# Fitting an antibody to the strands of a pirin-like protein

A binder for this site had to satisfy several kinds of chemistry at once. The target's strands offered hydrophobic side chains to cover and backbone groups to hydrogen-bond with, while close by an arginine sat directly beside an aspartate. Burying the greasy surface without leaving polar groups stranded was the problem.

The target was a possible pirin family protein from Flavobacteriaceae, perhaps a single domain of it, and the binder was an antibody Fv. All structures here were computed, and every verdict on binding is a prediction from a modeled interface rather than a measurement.

Target sequence: MVTSIDEVHDESLKIHQDAVISRIDLDKDNTFSYNLKSENHGVYVMTISGEVIINNSLLNSRDAIGVSETNTFEIHSKEDTSLLFIEVPMLF

Starting design: VH: QVQLQESGPGLVKPSETLSVTCTVSGGSISSIGYSWGWIRQPPGKGLEWIGSILFFGFTDYNPSLKSRVTISVDTSKNQFSLKLSSVTAADTAVYYCARLDFAGFGYNFIKFYRLKFHWGQGTLVTVSS VL: DIQMTQSPSTLSASVGDSVTITCRASQSDIEKLAWYQQKPGKAPKLLIYKASTLQSGVPSRFSGSGSGTEFTLTISSLQPDDFATYYCQQEYSNVYTFGQGTKLEIK

A model of the two together, with the target as the first chain:
């Protein structure tokens, strides 16, 4: 079980969360659409190795981006890339 | 509110393994998005990053030290540790543990920038016969 | 390996002066460059990140800028509390590198 994202909710109560962990390998110059299981979820995306663009942000190896309040987003690989996803429910 | 405190032997003999532990309080070592690092500073000299471990266990090491360094986490004790093998007098330094804090910008796409070290107090480790 | 070179190594100045410290990197990423202040016996304190963004609680007399592979920290109207050692720091390819430091001394 992955601990919650407490820093995003400075004034929020702690929430018990279930996490879904995924890894995806992308070949260079591909586009992948990630679908969140609910728009009430957030996903932590880390480039394990390689290089991607997400929402016009460049992510090199070990860079990370948090994604919330959306059902889907695109990932554009600039190099052969390995990605880690940690998706959690975000309850109020 | 997070606090980091180093503990270690103070003195290590040449060729042995230097071991320092960082105890984290006021926060969880498993918190998403953070990484936990070691930096050293020889007396009167500059800062040298040794390595870091991400909250899910991936490690990155300074290439100049990589063959001698191991960083590990003990989640049950909320601690992370540094082991540096085959030490010499050149390894005498103040050893700092740190959390790499992130700075995030955006609304629903928040890129993490791990450039901010939240430092412990530092502990001197001397390598001497 | 990334090389980061600070200049000068030592800088003497008076209260009220403005000073500039330069950091040159063999590779650069403006989004991943930071400046730290360190006083004797203390851990370093973050001043500037992303080359020009001021950390919360840091006085506005500190500023940073960069172009190409050269980055500067400027301290305007020096105060007595500003006499310390300054380090640039960059993350590149998962490696964190510090400059060798600049000691700012009272004249």
């Amino acid at each position: 079980m992955v601990t919650s994202i407490d820093e995003v909710h400075d004034e929020s109560l702690k929430i018990h969360q279930d996490a879904v962990i995924s890894r995806i390998d992308l070949d260079k110059d591909n586009t992948f659409s990630y679908n969140l299981k609910s728009e009430n979820h957030g996903v932590y995306v880390m480039t394990i190795s390689g290089e991607v663009i997400i929402n016009n942000s460049l992510l090199n190896s070990r860079d990370a981006i948090g994604v919330s309040e959306t059902n889907t987003f695109e990932i554009h690989s600039k190099e052969d890339t390995s990605l880690l996803f940690i998706e959690v429910p975000m309850l109020f | 509110q997070v606090q980091l405190q180093e503990s270690g032997p103070g003195l290590v003999k040449p060729s042995e393994t230097l071991s320092v532990t960082c105890t984290v309080s006021g926060g969880s070592i498993s918190s998403i998005g953070y990484s936990w690092g070691w930096i050293r500073q020889p007396p009167g000299k500059g800062l040298e990053w040794i390595g870091s471990i991400l909250f899910f266990g991936f490690t990155d090491y300074n290439p100049s030290l990589k063959s001698r360094v191991t960083i590990s986490v003990d989640t049950s004790k909320n601690q992370f540790s540094l082991k540096l093998s085959s030490v010499t007098a050149a390894d005498t330094a103040v050893y700092y543990c740190a959390r790499l804090d992130f700075a995030g910008f955006g609304y629903n796409f928040i890129k993490f920038y791990r450039l901010k070290f939240h430092w412990g107090q530092g502990t001197l480790v001397t390598v001497s016969s | 390996d990334i090389q980061m070179t600070q200049s000068p190594s030592t800088l003497s100045a008076s209260v009220g002066d403005s000073v500039t410290i330069t950091c040159r990197a063999s590779q650069s990423d403006i989004e991943k460059l930071a400046w730290y202040q360190q006083k004797p016996g203390k851990a370093p304190k973050l001043l500037i990140y992303k080359a020009s963004t001021l950390q919360s609680g840091v006085p506005s007399r500190f500023s940073g800028s960069g172009s190409g592979t050269e980055f500067t920290l400027t301290i305007s109207s020096l105060q007595p509390d500003d006499f310390a050692t300054y380090y640039c720091q960059q993350e590149y390819s998962n490696v964190y590198t510090f400059g060798q430091g600049t000691k700012l001394e009272i004249k």

HC and LC mark the antibody's heavy and light chains, each numbered sequentially rather than by an antibody scheme. Residues without either label belong to the target. Each mutant was built on the reference, meaning the best design so far, and compared with it.

## HC F to A at position 105 and I to L at 110; LC N to P at 94

This mutant scored far below the starting design and was dropped. Before the change, HC I110 in CDR-H3 had paired its backbone with G66, LC N94 had rested against S61 and R62, and HC F105 had made no steady contact. Afterward the model could not place the antibody reliably, leaving no way to single out a cause.

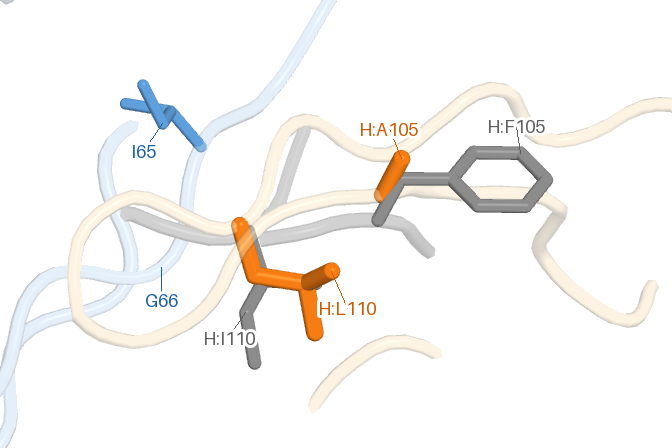
HC I to L at position 110 and F to A at 105, with I65 and G66; close-ups show old side chains in gray, new ones in orange and target residues in blue. The close-ups each come from a single predicted structure, whose polar contacts are dashed; the text follows the consensus of the predictions, so the two can differ.

## HC F to I at position 56, F to A at 105 and N to G at 108

These mutations brought a predicted gain, and all were carried into a new reference. In CDR-H2, HC I56 kept the phenylalanine's contact with L84 but lost M46. HC A105 still had no steady partner. HC G108 held S68 entirely through its own backbone, so the asparagine side chain appeared dispensable. Next door, HC Y107 lost a hydrogen bond to E69 and reached M90. Glycine's flexibility may have eased the fit, though no mutation was tested alone.

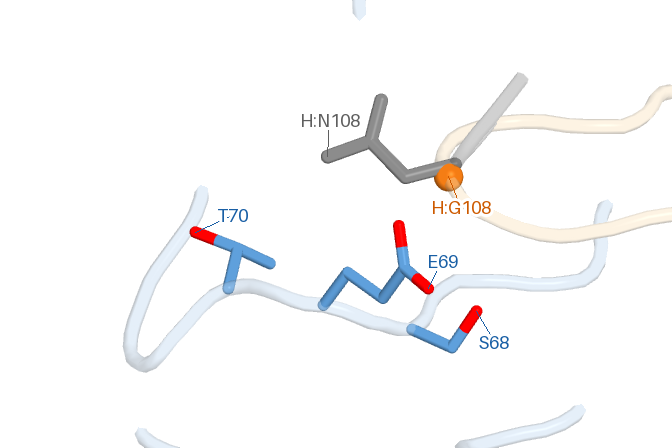
HC N to G at position 108, with S68, E69 and T70.

## LC N to P at position 94

Proline left predicted binding about level, and the reference stayed. The CDR-L3 asparagine had hydrogen-bonded to S61 and touched R62, whereas proline kept only the R62 contact. A new hydrogen bond from LC S93 to D63 may have compensated.

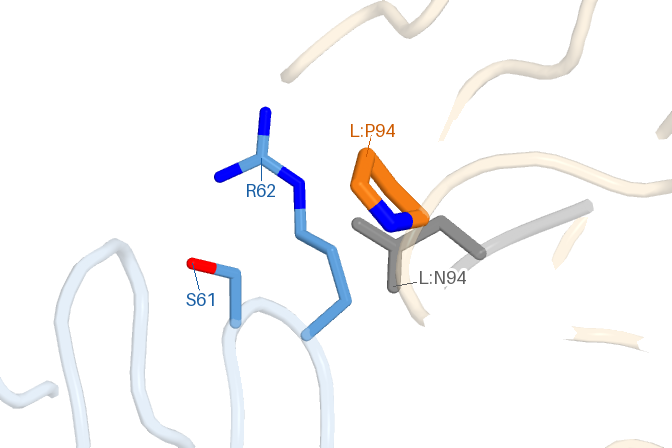
LC N to P at position 94, with S61 and R62.

## HC F to W at position 109

Tryptophan caused a large predicted loss and was discarded. HC F109 had nestled among I54, N55, I65, V67 and F73, a mostly hydrophobic pocket. The larger ring kept most of these partners but lost I65, which HC F112 picked up, and HC Y107 left E69. The pocket probably suited phenylalanine's shape too closely to take an indole comfortably.

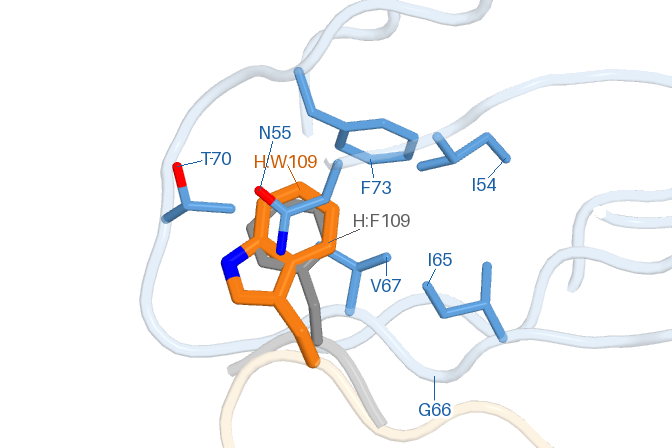
HC F to W at position 109, with I54, N55, I65, V67 and F73.

## HC I to S at position 32

This mutant scored about the same as the reference and was not kept. The CDR-H1 isoleucine had covered I15, Y44 and I86; in a shifted pose, serine met I21 and I86. HC F55 moved from Y44 and I86 to L84, HC I56 moved to I48, and HC F102 reached A64. This repacking may have offset the smaller, more polar side chain.

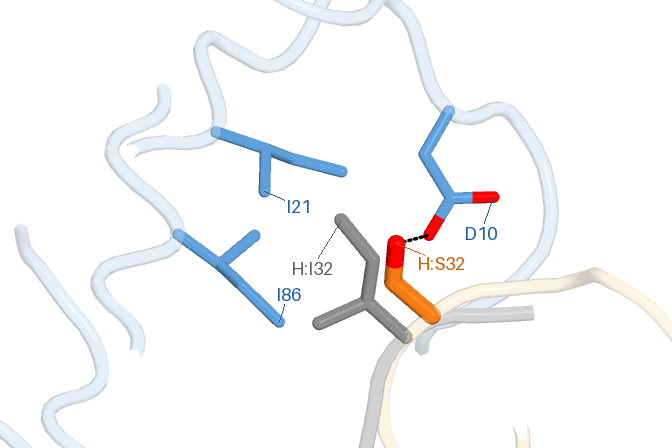
HC I to S at position 32, with D10, I21 and I86, the old binder overlaid on the new pose.

## HC Y to P at position 107 and G to A at 108; LC N to R at 94

The mutant was predicted to bind far worse and was set aside. HC Y107 had lain against E69 and M90, HC G108 had bonded to S68, and LC N94 had met S61 and R62. No dependable pose emerged with the replacements. Proline and alanine could have constrained the loop, or the new arginine could have repelled R62, but both explanations remained guesses.

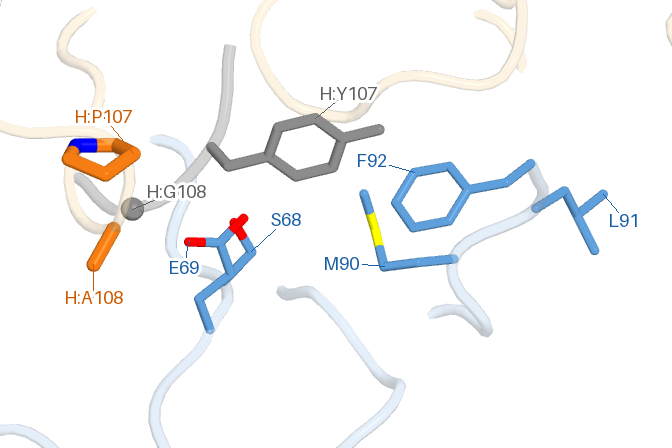
HC G to A at position 108 and Y to P at 107, with S68, E69 and M90.

## HC G to T at position 108, F to L at 109 and I to Y at 110

A large predicted loss followed, so the reference stood. HC T108 merely grazed the stretch from G66 to E69, without glycine's hydrogen bonds to S68. HC L109 no longer reached I54 or F73, and HC Y107 lost E69 and M90. HC Y110 preserved the backbone bond to G66. Looser strand pairing and an underfilled pocket were both plausible costs.

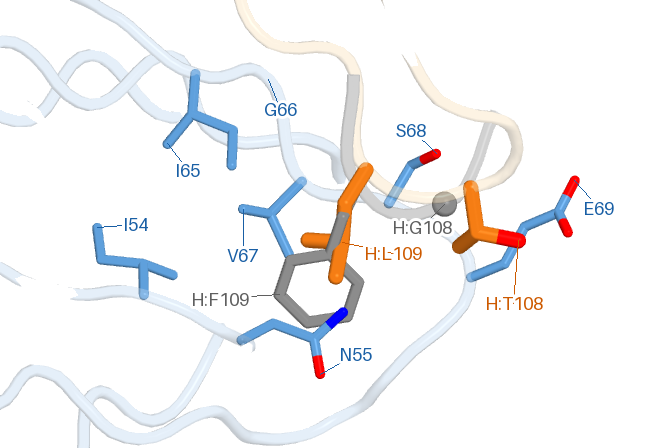
HC F to L at position 109 and G to T at 108, with I54, N55 and I65 through E69.

## HC L to I at position 54, G to W at 108 and F to M at 109

This combination also scored far below the reference and was dropped. HC I54 touched M46 as leucine had. HC W108 retained the backbone pairing with S68 and reached T70, but lost glycine's other bond to S68, while HC Y107 again left E69 and M90. HC M109 missed F73. Like leucine, methionine lacked a ring to meet that aromatic residue, although the accompanying mutations blurred the comparison.

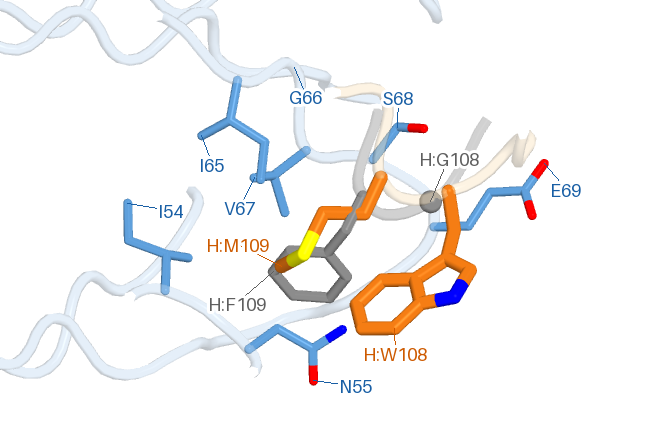
HC F to M at position 109 and G to W at 108, with I54, N55 and I65 through E69.

## LC K to Y at position 32

With tyrosine, the antibody was predicted to bind much worse, and lysine stayed. LC K32 in CDR-L1 had formed a salt bridge with D63; the neutral ring found no steady partner. HC K111 took up a bridge to D63, but HC F58 lost R62 and LC N94 lost its bond to S61. The aspartate seemed to need its positive partner at this particular position.

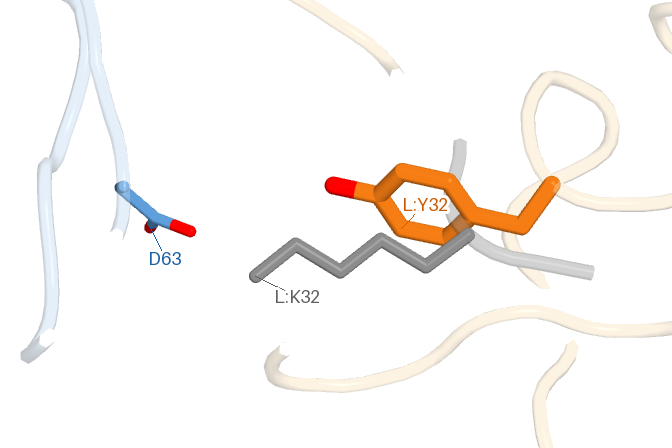
LC K to Y at position 32, with D63.

## HC G to I at position 33

Isoleucine made no clear difference to predicted binding and was not retained. Glycine had only brushed Y44, while the new side chain met I86. The pose shifted, giving HC I32 and HC F102 new hydrophobic contacts but pulling HC L54 off M46 and HC F55 off Y44 and I86. The added bulk apparently traded one packing arrangement for another.

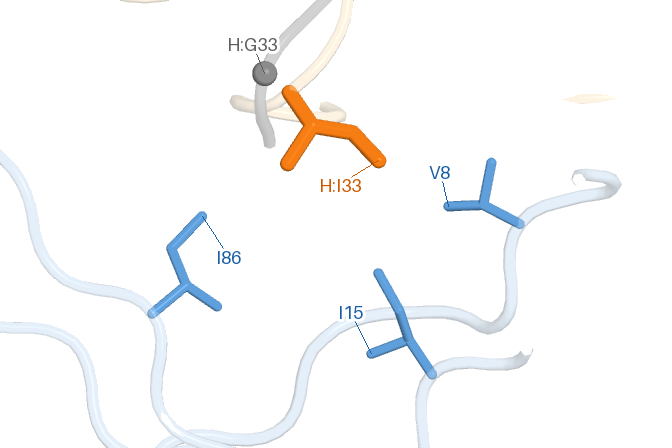
HC G to I at position 33, with V8, I15 and I86, the old binder overlaid on the new pose.

## HC K to I at position 111

This mutant scored above the reference and replaced it. Lysine had hydrogen-bonded to the backbone of target L58, whereas isoleucine settled against S57 and I65. The gain came even though LC N94 lost touch with S61. Covering I65 with a nonpolar side chain was probably worth more than a hydrogen bond from a flexible, charged one.

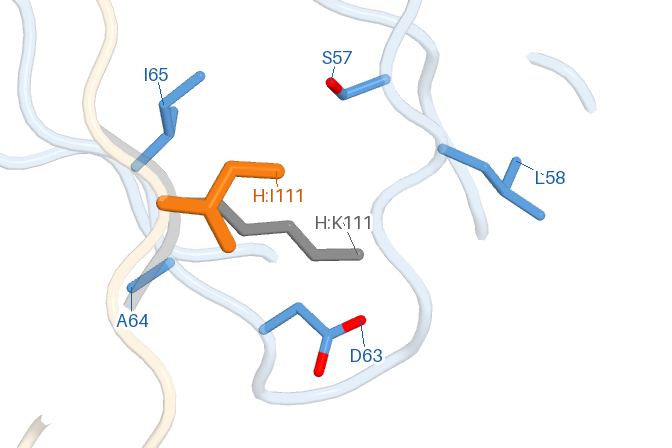
HC K to I at position 111, with S57, L58 and I65.

## HC F to L at position 58 and Y to K at 107; LC K to R at 32

The mutant was predicted to bind better and became the reference. HC K107 preserved tyrosine's contact with E69, added a salt bridge to it and reached F92. LC R32 maintained the bridge to D63. HC L58 kept R62 but gave up M46 and I48, and in the shifted pose HC I56 regained M46. The new charge pair was an appealing explanation, but its share of the gain could not be separated.

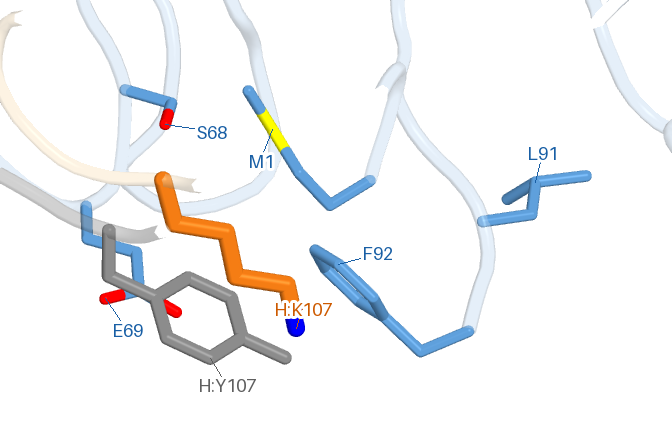
HC Y to K at position 107, with S68, E69 and F92.

## HC F to I at position 55

Isoleucine produced a large predicted loss and was discarded. HC F55 had spanned Y44 and I86, but its shorter replacement held neither. As the pose moved, HC I32 lost Y44 and HC I56 lost M46 and L84, while HC Y113 met D63. The ring seemed to brace the surrounding hydrophobic patch in a way that isoleucine could not.

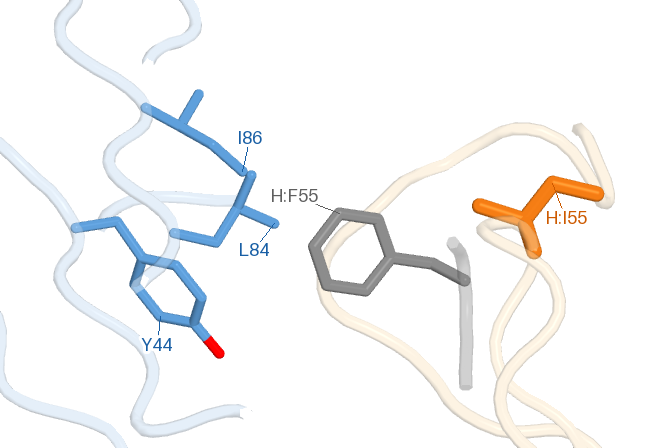
HC F to I at position 55, with Y44, L84 and I86.

## HC K to F at position 116; LC E to Y at 91 and N to P at 94

This mutant scored well below the reference, a large loss, and was not kept. LC Y91 removed a negative charge from beside D63, which looked helpful, but made no steady contact. LC P94 lost R62, and HC position 116 remained unengaged. The pose shifted, taking HC I56 off M46 and L84 and HC F112 off G66. New contacts from HC R114 and LC R32 apparently did not compensate.

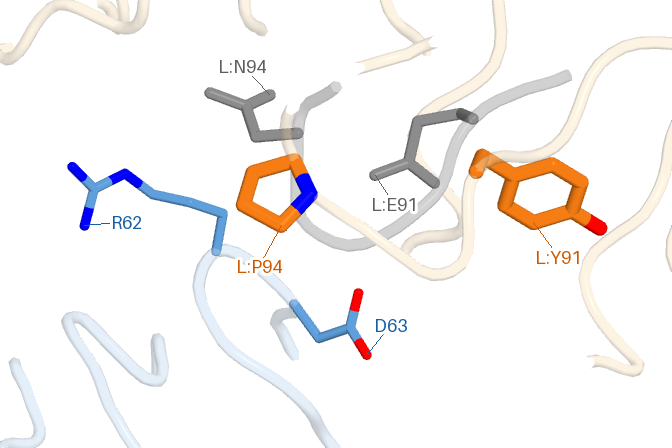
LC N to P at position 94 and E to Y at 91, with R62 and D63.

## HC F to I at position 55, A to R at 103 and I to L at 110

Predicted binding fell sharply, leaving the reference in place. HC I55 again let go of Y44 and I86, and HC R103, like alanine, found no steady partner. HC L110 kept the backbone bond to G66, but in the shifted pose HC G108 lost a bond to S68 and HC F112 left G66. The position 55 mutation had been very costly alone and could have explained this result.

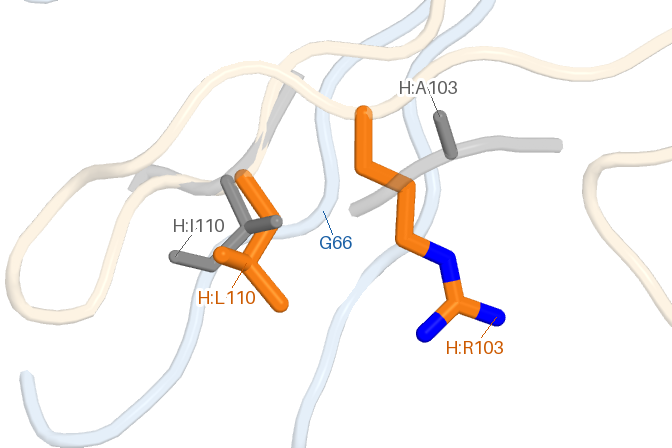
HC I to L at position 110 and A to R at 103, with G66.

## HC Y to R at position 113

Arginine scored below the reference and was dropped. The CDR-H3 tyrosine had made no steady contact, while arginine formed a salt bridge with D63. Meanwhile HC L58 lost R62. With LC R32 already paired to D63, another positive charge may have added little to repay the cost of shedding its water.

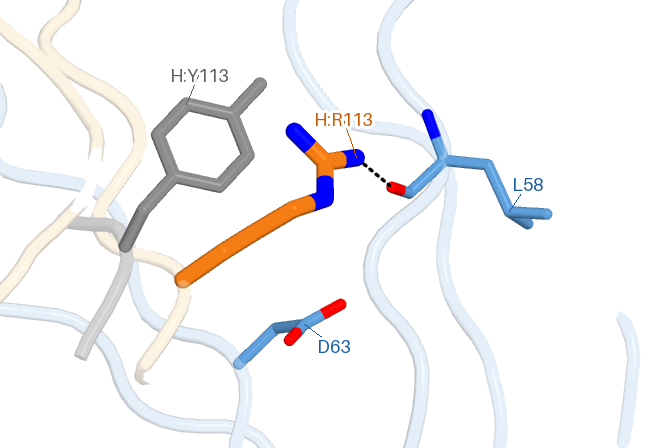
HC Y to R at position 113, with L58 and D63.

## HC I to L at position 110; LC N to P at 94 and V to P at 95

These mutations gave a large predicted loss and were not carried forward. HC L110 still bonded to G66, LC P94 only skimmed R62, and LC position 95 stayed out of steady contact. The pose shifted and HC F112 left G66, though LC E91 also moved away from D63. These modest changes did not explain the size of the loss. Every mutant containing HC L110 fared poorly, but it was never tested alone.

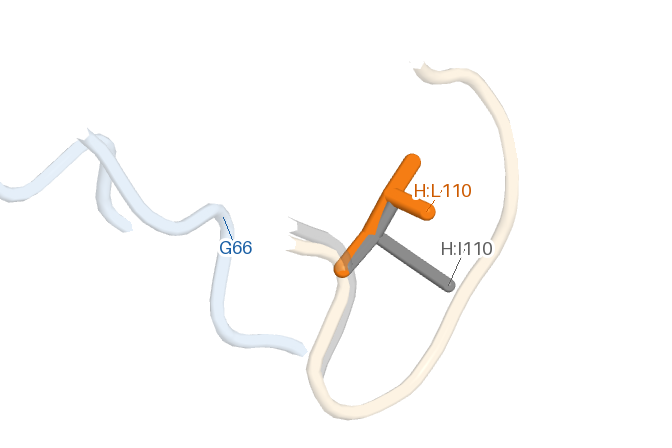
HC I to L at position 110, with G66.

## The final design and what this target wants

The best design was the twelfth mutant, which was predicted to bind far better than the start and had a confidently modeled interface. Its HC carried F to I at position 56, F to L at 58, F to A at 105, Y to K at 107, N to G at 108 and K to I at 111. Its LC carried K to R at position 32.

Final design: VH: QVQLQESGPGLVKPSETLSVTCTVSGGSISSIGYSWGWIRQPPGKGLEWIGSILFIGLTDYNPSLKSRVTISVDTSKNQFSLKLSSVTAADTAVYYCARLDFAGAGKGFIIFYRLKFHWGQGTLVTVSS VL: DIQMTQSPSTLSASVGDSVTITCRASQSDIERLAWYQQKPGKAPKLLIYKASTLQSGVPSRFSGSGSGTEFTLTISSLQPDDFATYYCQQEYSNVYTFGQGTKLEIK

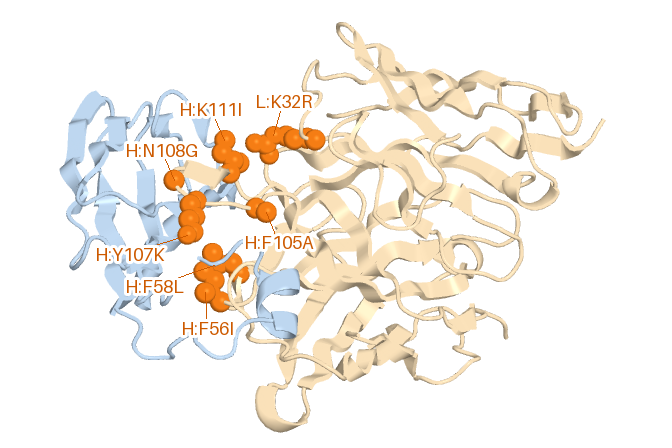
The whole final complex, with the target in pale blue, the binder in pale orange and side chains that differ from the start as orange spheres.

The predictions favored a CDR-H3 that paired with the target like an extra strand, with the backbones of HC G108, HC I110 and HC F112 meeting S68, G66 and A64. Along it, they favored phenylalanine at HC position 109 for the pocket lined by I54, I65, V67 and F73, and isoleucine at HC 111 over I65. In CDR-H2, they favored an aromatic ring at HC 55 against Y44 and I86, flanked by aliphatic residues covering M46 and L84.

Around this core, the preferred design matched charges: lysine or arginine at LC 32 for D63, HC D60 for R62 and, on less direct evidence, HC K107 for E69. HC positions 32 and 33 and LC 94 each tolerated a substitution without benefit.

The predictions argued against resizing HC F109, removing the ring of HC F55, replacing the charge at LC 32 with tyrosine, or adding another arginine beside D63. Replacing HC G108 or HC I110 also looked risky, although those mutations were only seen in combinations.